Reading a nanobody interface, mutation by mutation

An isoleucine on one of the target's helices lies in the midst of this binding site, where side chains from the binder's CDR1, CDR2 and CDR3 loops converge. The target is an ImmA/IrrE family metallo-endopeptidase from an Acidobacteriota bacterium, possibly just one domain of it, and the binder is a nanobody.

Target sequence: MKHFSLSRIREVFPEFNKRPITENDFWRACKRFRIIVKQLPLSVDGYCERRRGRYYILINSRLTGYKWLHTALHEFCHFLFDAPDQNENYVFYRRPYDRDSIRDGMKRTVEARERFADAFALIAMLPMPELERLAHEDLTENHELLRLCQERIKVRADYGL

Starting nanobody: QVQLQESGGGLVQAGGSLRLTCALSERTRNALSVGWFRQPPGKEREFVASLFGRGRLPHYTDSVKGRFTISRDNAENTLYLQMNSLKTEDTAVYYCAAFAIPRSGGDELPTYWGQGTQVTVSS

Predicted starting complex, target first:
Amino acid sequence: MKHFSLSRIREVFPEFNKRPITENDFWRACKRFRIIVKQLPLSVDGYCERRRGRYYILINSRLTGYKWLHTALHEFCHFLFDAPDQNENYVFYRRPYDRDSIRDGMKRTVEARERFADAFALIAMLPMPELERLAHEDLTENHELLRLCQERIKVRADYGL
Amino acid sequence: QVQLQESGGGLVQAGGSLRLTCALSERTRNALSVGWFRQPPGKEREFVASLFGRGRLPHYTDSVKGRFTISRDNAENTLYLQMNSLKTEDTAVYYCAAFAIPRSGGDELPTYWGQGTQVTVSS
Repeated sequence: MKHFSLSRIREVFPEFNKRPITENDFWRACKRFRIIVKQLPLSVDGYCERRRGRYYILINSRLTGYKWLHTALHEFCHFLFDAPDQNENYVFYRRPYDRDSIRDGMKRTVEARERFADAFALIAMLPMPELERLAHEDLTENHELLRLCQERIKVRADYGL
Repeated sequence: QVQLQESGGGLVQAGGSLRLTCALSERTRNALSVGWFRQPPGKEREFVASLFGRGRLPHYTDSVKGRFTISRDNAENTLYLQMNSLKTEDTAVYYCAAFAIPRSGGDELPTYWGQGTQVTVSS
């Protein structure tokens, strides 16, 4: 699945791939959609679930900075594209998946959804204008931002965004 | 009609070396990033190495770190991949790519790809 529905995404984030989507934009979107965000110690970066008609995004409380925002946007992508029908109980673990619980077709779909959510988060954090701006900066001493830019180039190769 | 042209592929024994060359075009001189991808037999195309931004900061996939070196010659507008200590799993068609800045207001733009050059590493 190497295609984004920009119209669907821009109903929520009108400036997607035009300006960076911020933590404030994430909180605003969660309030609009009545998503409960919890931050607590986890063995994974984050996950999402639906319980008793409420949608939850859980983020590991040890995460900060870019990793926090990437995780938050990754899980929000699952809400937009991967959430089941309303009123179903649902847990979507980011990683790892128990191999014994995954059928071949289900495993392929989960892996594709995870790649898509990672790409969504990177495009949201590093839209093309920001990537162009950063290409003119000296990032030698900013290893984390450089790594994100390098991963963002791979996303552009895969999705054309 | 932007065409990137790769050369330097061939058959080589494991442990050997090859140097791939990609002639970049004037349209790709100011690309955000340039790099190399490869497609192993029966697999999807995968990332190998890239140079990012004005500083030409290199990035490598884990399996080639320490063995492959990406570089660019501005005067010749040429991208290189020096491949040392080659392994049979490096067998693939290698593609050079350039990631240009959009010229219009569109969100999607083509990545410019070369035709590919075959690298075959025998045991």

All structures and binding effects here are computed, and only experiments could confirm them. Residues are numbered sequentially along each chain, without an antibody numbering scheme. Each candidate mutates the working design, meaning the best nanobody so far, and is compared with it.

1. Claim: G53R, in CDR2, makes a better binder than the starting design. Do you agree? Prediction: disagree; it binds far worse. The binder's G53 only grazes target A135, and with arginine there the complex has no reliable modelled arrangement. The loop may lack room for a long side chain, or may need a backbone shape that glycine allows. The starting design stays.

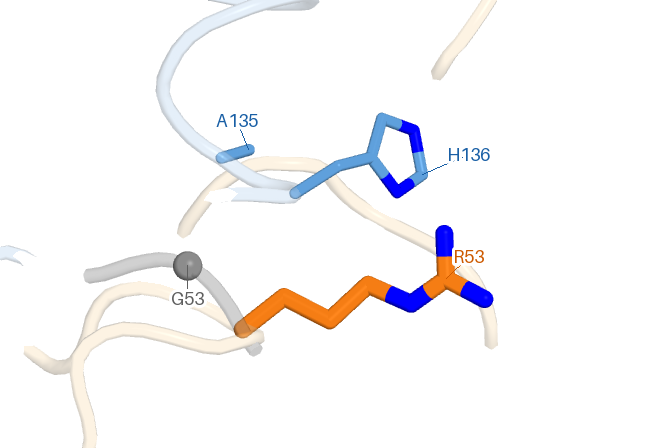
G53R near target A135 and H136, with the old side chain gray, the new one orange and target residues blue, as in every close-up. Only one of the repeated predictions is pictured each time, with dashes for its possible hydrogen bonds; the description keeps to bonds found in a majority of the models.

2. Does S33A, in CDR1, give better affinity than the working design has? Prediction: yes, far better affinity. Both serine and alanine rest against target I153, so the contacts alone don't explain the gain. Plausibly, a hydroxyl is costly to bury against this hydrophobic side chain, whereas a methyl group suits it. S33A joins the working design.

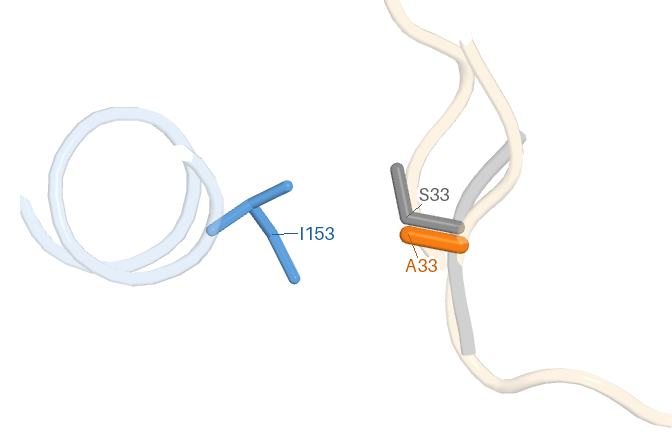
S33A beside target I153.

3. Does the nanobody bind better with R54S, in CDR2? Prediction: no, about the same. Serine gives up the arginine's contact with target H136 but keeps the hydrogen bond to target A135. That bond links backbone to backbone, which may be why the side chain matters little. R54 is retained.

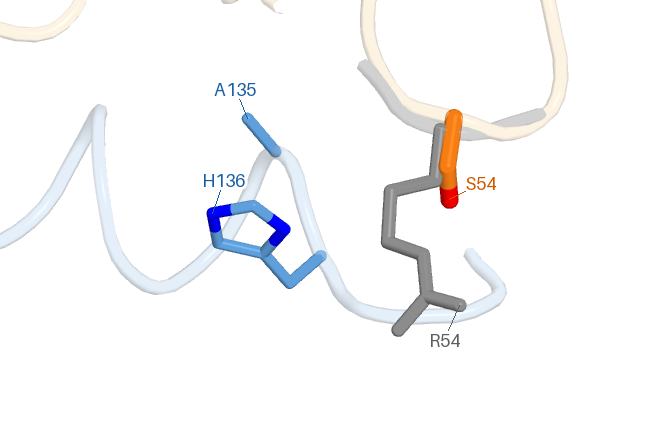
R54S with target A135 and H136.

4. What is the net effect on binding of A33V + L57F? Prediction: a large net loss. V33 still meets target I153. In CDR2, F57 keeps the leucine's contacts with target L139 and L146 but loses T140. The binder's R54 also lets go of the A135 backbone, while its R56 bonds to the backbone of target E137. Either added bulk could be responsible, and this candidate cannot separate them. Neither mutation is kept.

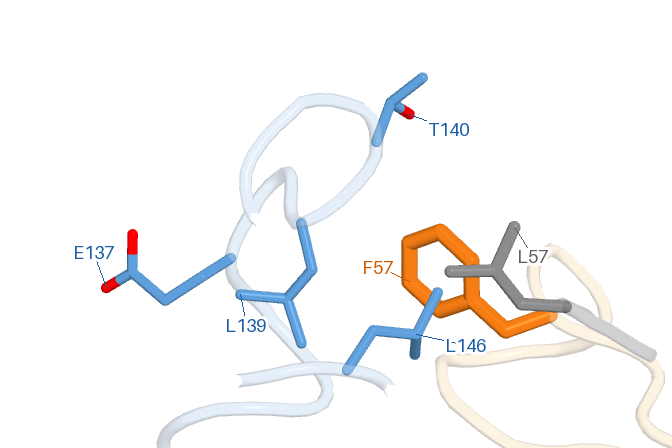
L57F with target E137, L139, T140 and L146.

5. Would you say the F52I variant binds less or more avidly than the working design? Prediction: far less avidly. The binder's F52, in CDR2, lies against a hydrophobic patch formed by target L131, L134, A135, C149 and I153. With isoleucine, no dependable binding position emerges. Although also hydrophobic, a shorter, branched side chain probably cannot fill the space as the flat ring does. F52 stays.

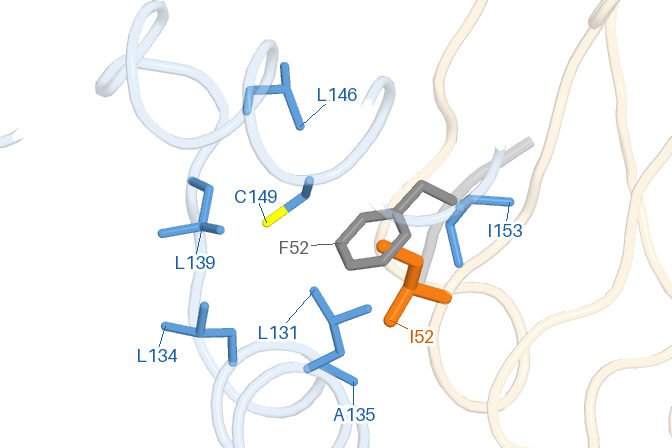
F52I among target L131, L134, A135, L139, L146, C149 and I153.

6. Up, down or flat: how does F99L, in CDR3, affect binding? Prediction: down. The phenylalanine covers target I153, R156 and A157. Leucine keeps R156 and picks up target M128, but leaves I153 and A157. The new contact apparently does not repay the lost coverage of that helix, and F99 remains.

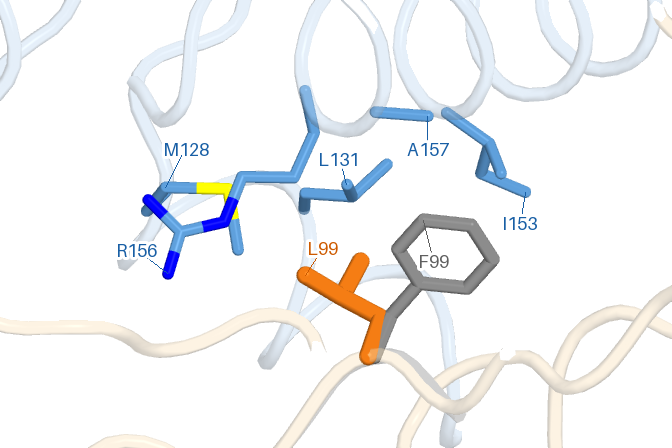
F99L with target M128, L131, I153, R156 and A157.

7. Claim: A33V on its own improves on the working design. Do you agree? Prediction: disagree; it binds far worse. Alanine sits against target I153, but with valine the nanobody finds no convincing placement. The gap seems too tight for a branched side chain, so A33 stays. This mutation could account for the loss in candidate 4, leaving L57F unjudged.

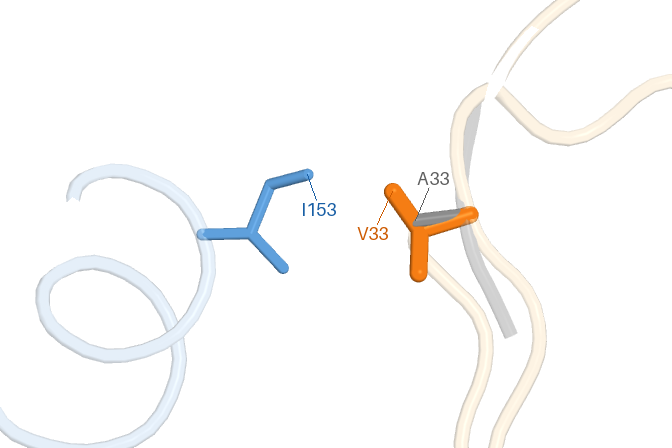
A33V beside target I153.

8. Does F99E + D107N, both in CDR3, give better affinity? Prediction: no, far poorer affinity. E99 forms a salt bridge with target R156 but abandons I153 and A157. Neutral N107 loses the aspartate's salt bridge to target R10 and finds no lasting partner. The new charge pair evidently fails to offset these losses, though their shares are unknown. Both mutations are dropped.

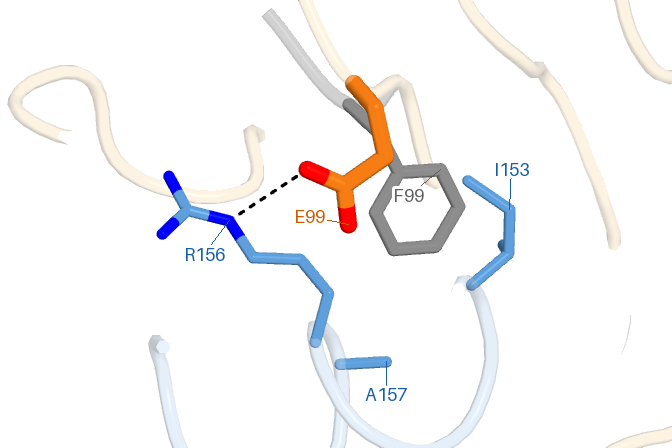
F99E with target I153, R156 and A157.

9. Does the nanobody bind better with H59F, in CDR2? Prediction: no, far worse. Histidine touches target Q150 and hydrogen-bonds to it. Phenylalanine spreads across Q150, E151 and K154 but cannot make that bond. A nonpolar ring probably sits badly among these polar and charged side chains, even though it reaches more of them. H59 is retained.

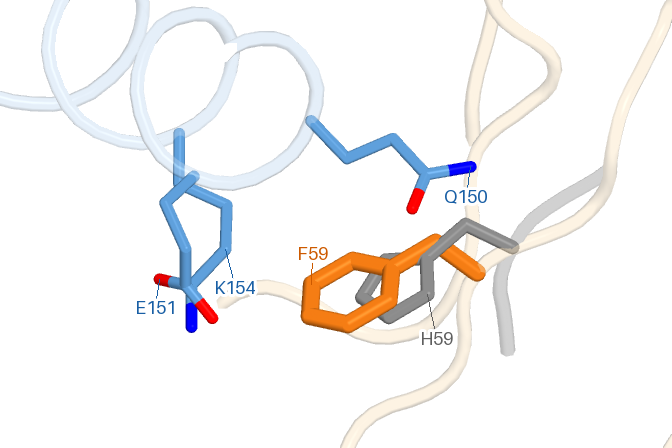
H59F with target Q150, E151 and K154.

10. What is the net effect on binding of F52A? Prediction: a large net loss. The ring's contacts with the patch around target L131 and I153 vanish, and the nanobody docks differently, with A52 against the target's Y47. Together with F52I, this suggests that the aromatic ring anchors the original arrangement. The working design keeps F52.

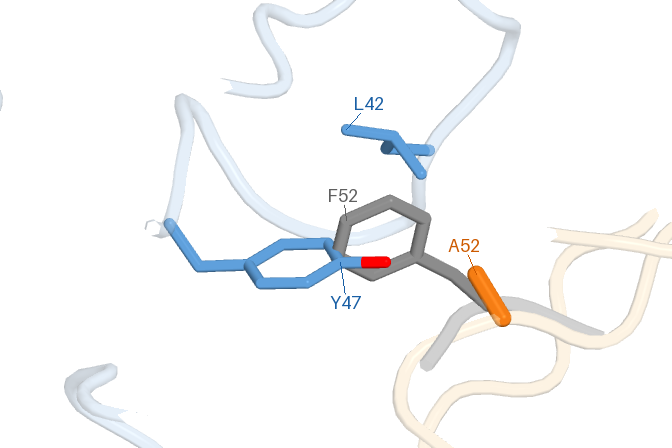
F52A with target L42 and Y47, the old binder laid onto the new pose.

11. Would you say the L32W + D107N variant binds less or more avidly? Prediction: far less avidly. In CDR1, L32 touches target L131, while tryptophan extends to M128, I153 and R156 as well. N107 again loses the salt bridge to target R10. The large ring may crowd the interface, or the missing charge may be costly. Without D107N tested alone, the blame cannot be divided. Neither is adopted.

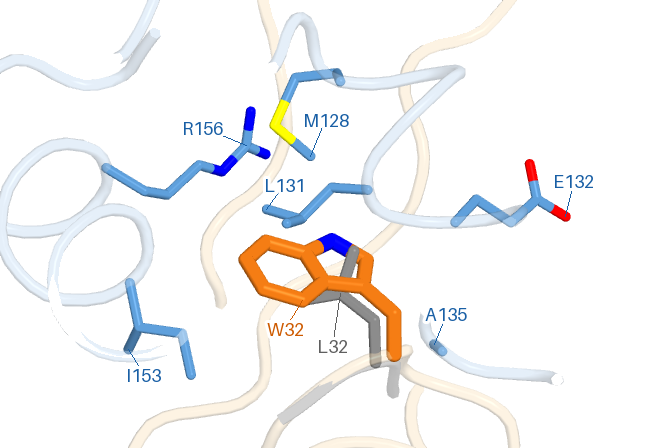
L32W with target M128, L131, E132, A135, I153 and R156.

12. Up, down or flat: how does L57Y affect binding? Prediction: up. Tyrosine keeps the leucine's contacts with target L139 and L146, gives up T140, and adds a hydrogen bond to the L139 backbone. Nearby, the binder's F52 reaches L146, and its R56 bonds to the backbones of target A135 and E137 as R54 releases A135. A ring with a polar tip seems to suit this spot, where hydrophobic side chains adjoin accessible loop backbone. L57Y is carried forward.

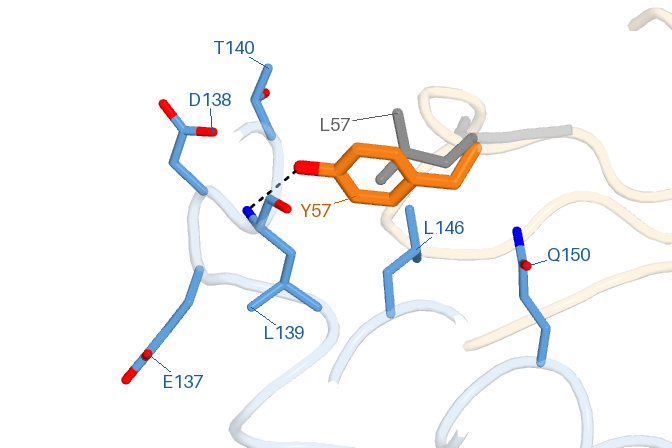
L57Y with target E137, D138, L139, T140, L146 and Q150.

13. Claim: R56G + L109F makes a better binder than the working design. Do you agree? Prediction: agree, it binds better. In CDR3, F109 trades the leucine's packing against target R156 for M128, P129 and E132, while preserving its backbone hydrogen bond to R156. In CDR2, G56 gives up the arginine's bonds to A135 and E137. However, the binder's R54 regains its bond to A135, Y57 bonds to target D138, and F52 shifts from L146 to L139. The gain could come from the new ring, a resettled CDR2, or both. Both mutations are kept.

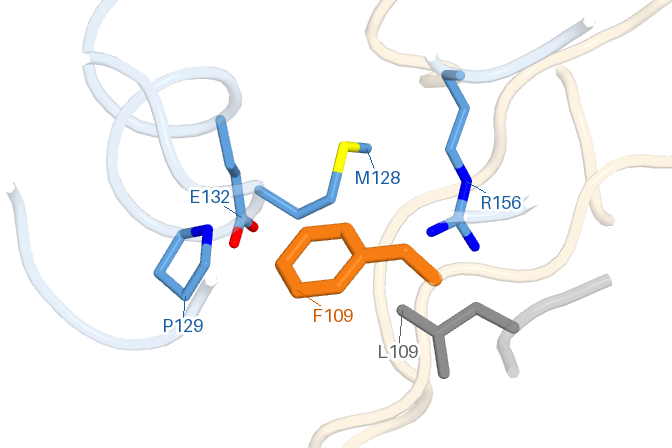
L109F with target M128, P129, E132 and R156, the old binder laid onto the new pose.

14. Does H59T give better affinity than the working design has? Prediction: no, about equal affinity. By now H59 lies against target R147 and Q150 and hydrogen-bonds to E151. Threonine touches only Q150, so those other contacts seem dispensable. Set beside H59F, this suggests that a modest polar side chain matters more here than any particular bond. H59 stays.

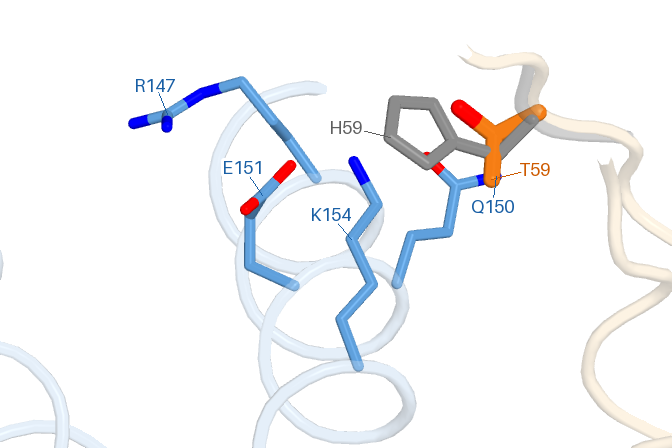
H59T with target R147, Q150, E151 and K154.

15. Does the nanobody bind better with I101R + F109W, both in CDR3? Prediction: no, about the same. R101 keeps the isoleucine's contact with target E132 and adds a salt bridge to it. W109 holds M128, P129 and the backbone bond to R156, and hydrogen-bonds to E132 instead of packing against it. The new polar bonds may merely replace bonds to water, or the mutations may offset each other. Neither is kept.

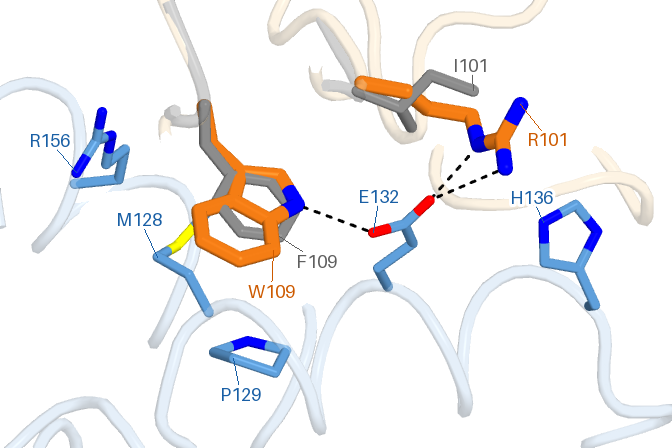
I101R + F109W with target M128, P129, E132, H136 and R156.

The best design overall is candidate 13, carrying S33A + R56G + L57Y + L109F. It is predicted to bind far better than the starting nanobody, and its interface is modelled with confidence.

Final nanobody: QVQLQESGGGLVQAGGSLRLTCALSERTRNALAVGWFRQPPGKEREFVASLFGRGGYPHYTDSVKGRFTISRDNAENTLYLQMNSLKTEDTAVYYCAAFAIPRSGGDEFPTYWGQGTQVTVSS

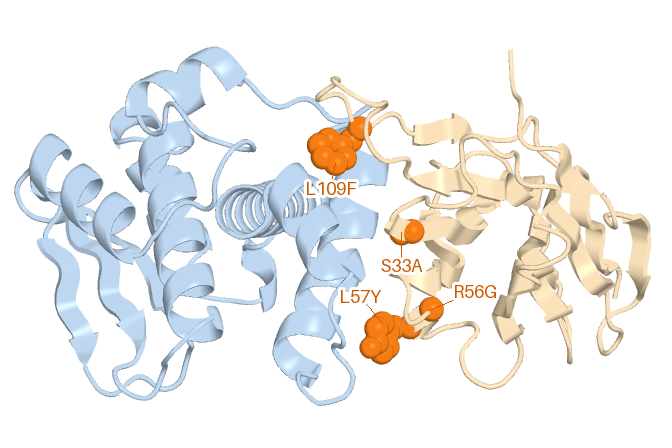
The whole final complex, with the target pale blue, the binder pale orange and the side chains that differ from the start as orange spheres.

What does this target want from a binder? The predictions favor close hydrophobic packing around target I153: the binder's F52 in the patch that includes L131, L134 and C149, F99 across I153 and A157, and a small, nonpolar alanine at position 33. They favor tyrosine at binder position 57, which combines packing on target L139 and L146 with hydrogen bonds to the adjoining loop. Phenylalanine at 109, facing target M128 and P129, is favored in company with glycine at 56.

There is more freedom at binder position 54, which bonds through its backbone, and at 59, where histidine or threonine serves. The predictions argue against arginine at 53, valine at 33, phenylalanine at 59, and smaller replacements for the rings at 52 and 99. Keeping L32 and D107 is prudent, although neither is tested alone. Throughout, a side chain's fit to its surroundings is a better guide to predicted binding than how much of the target it touches.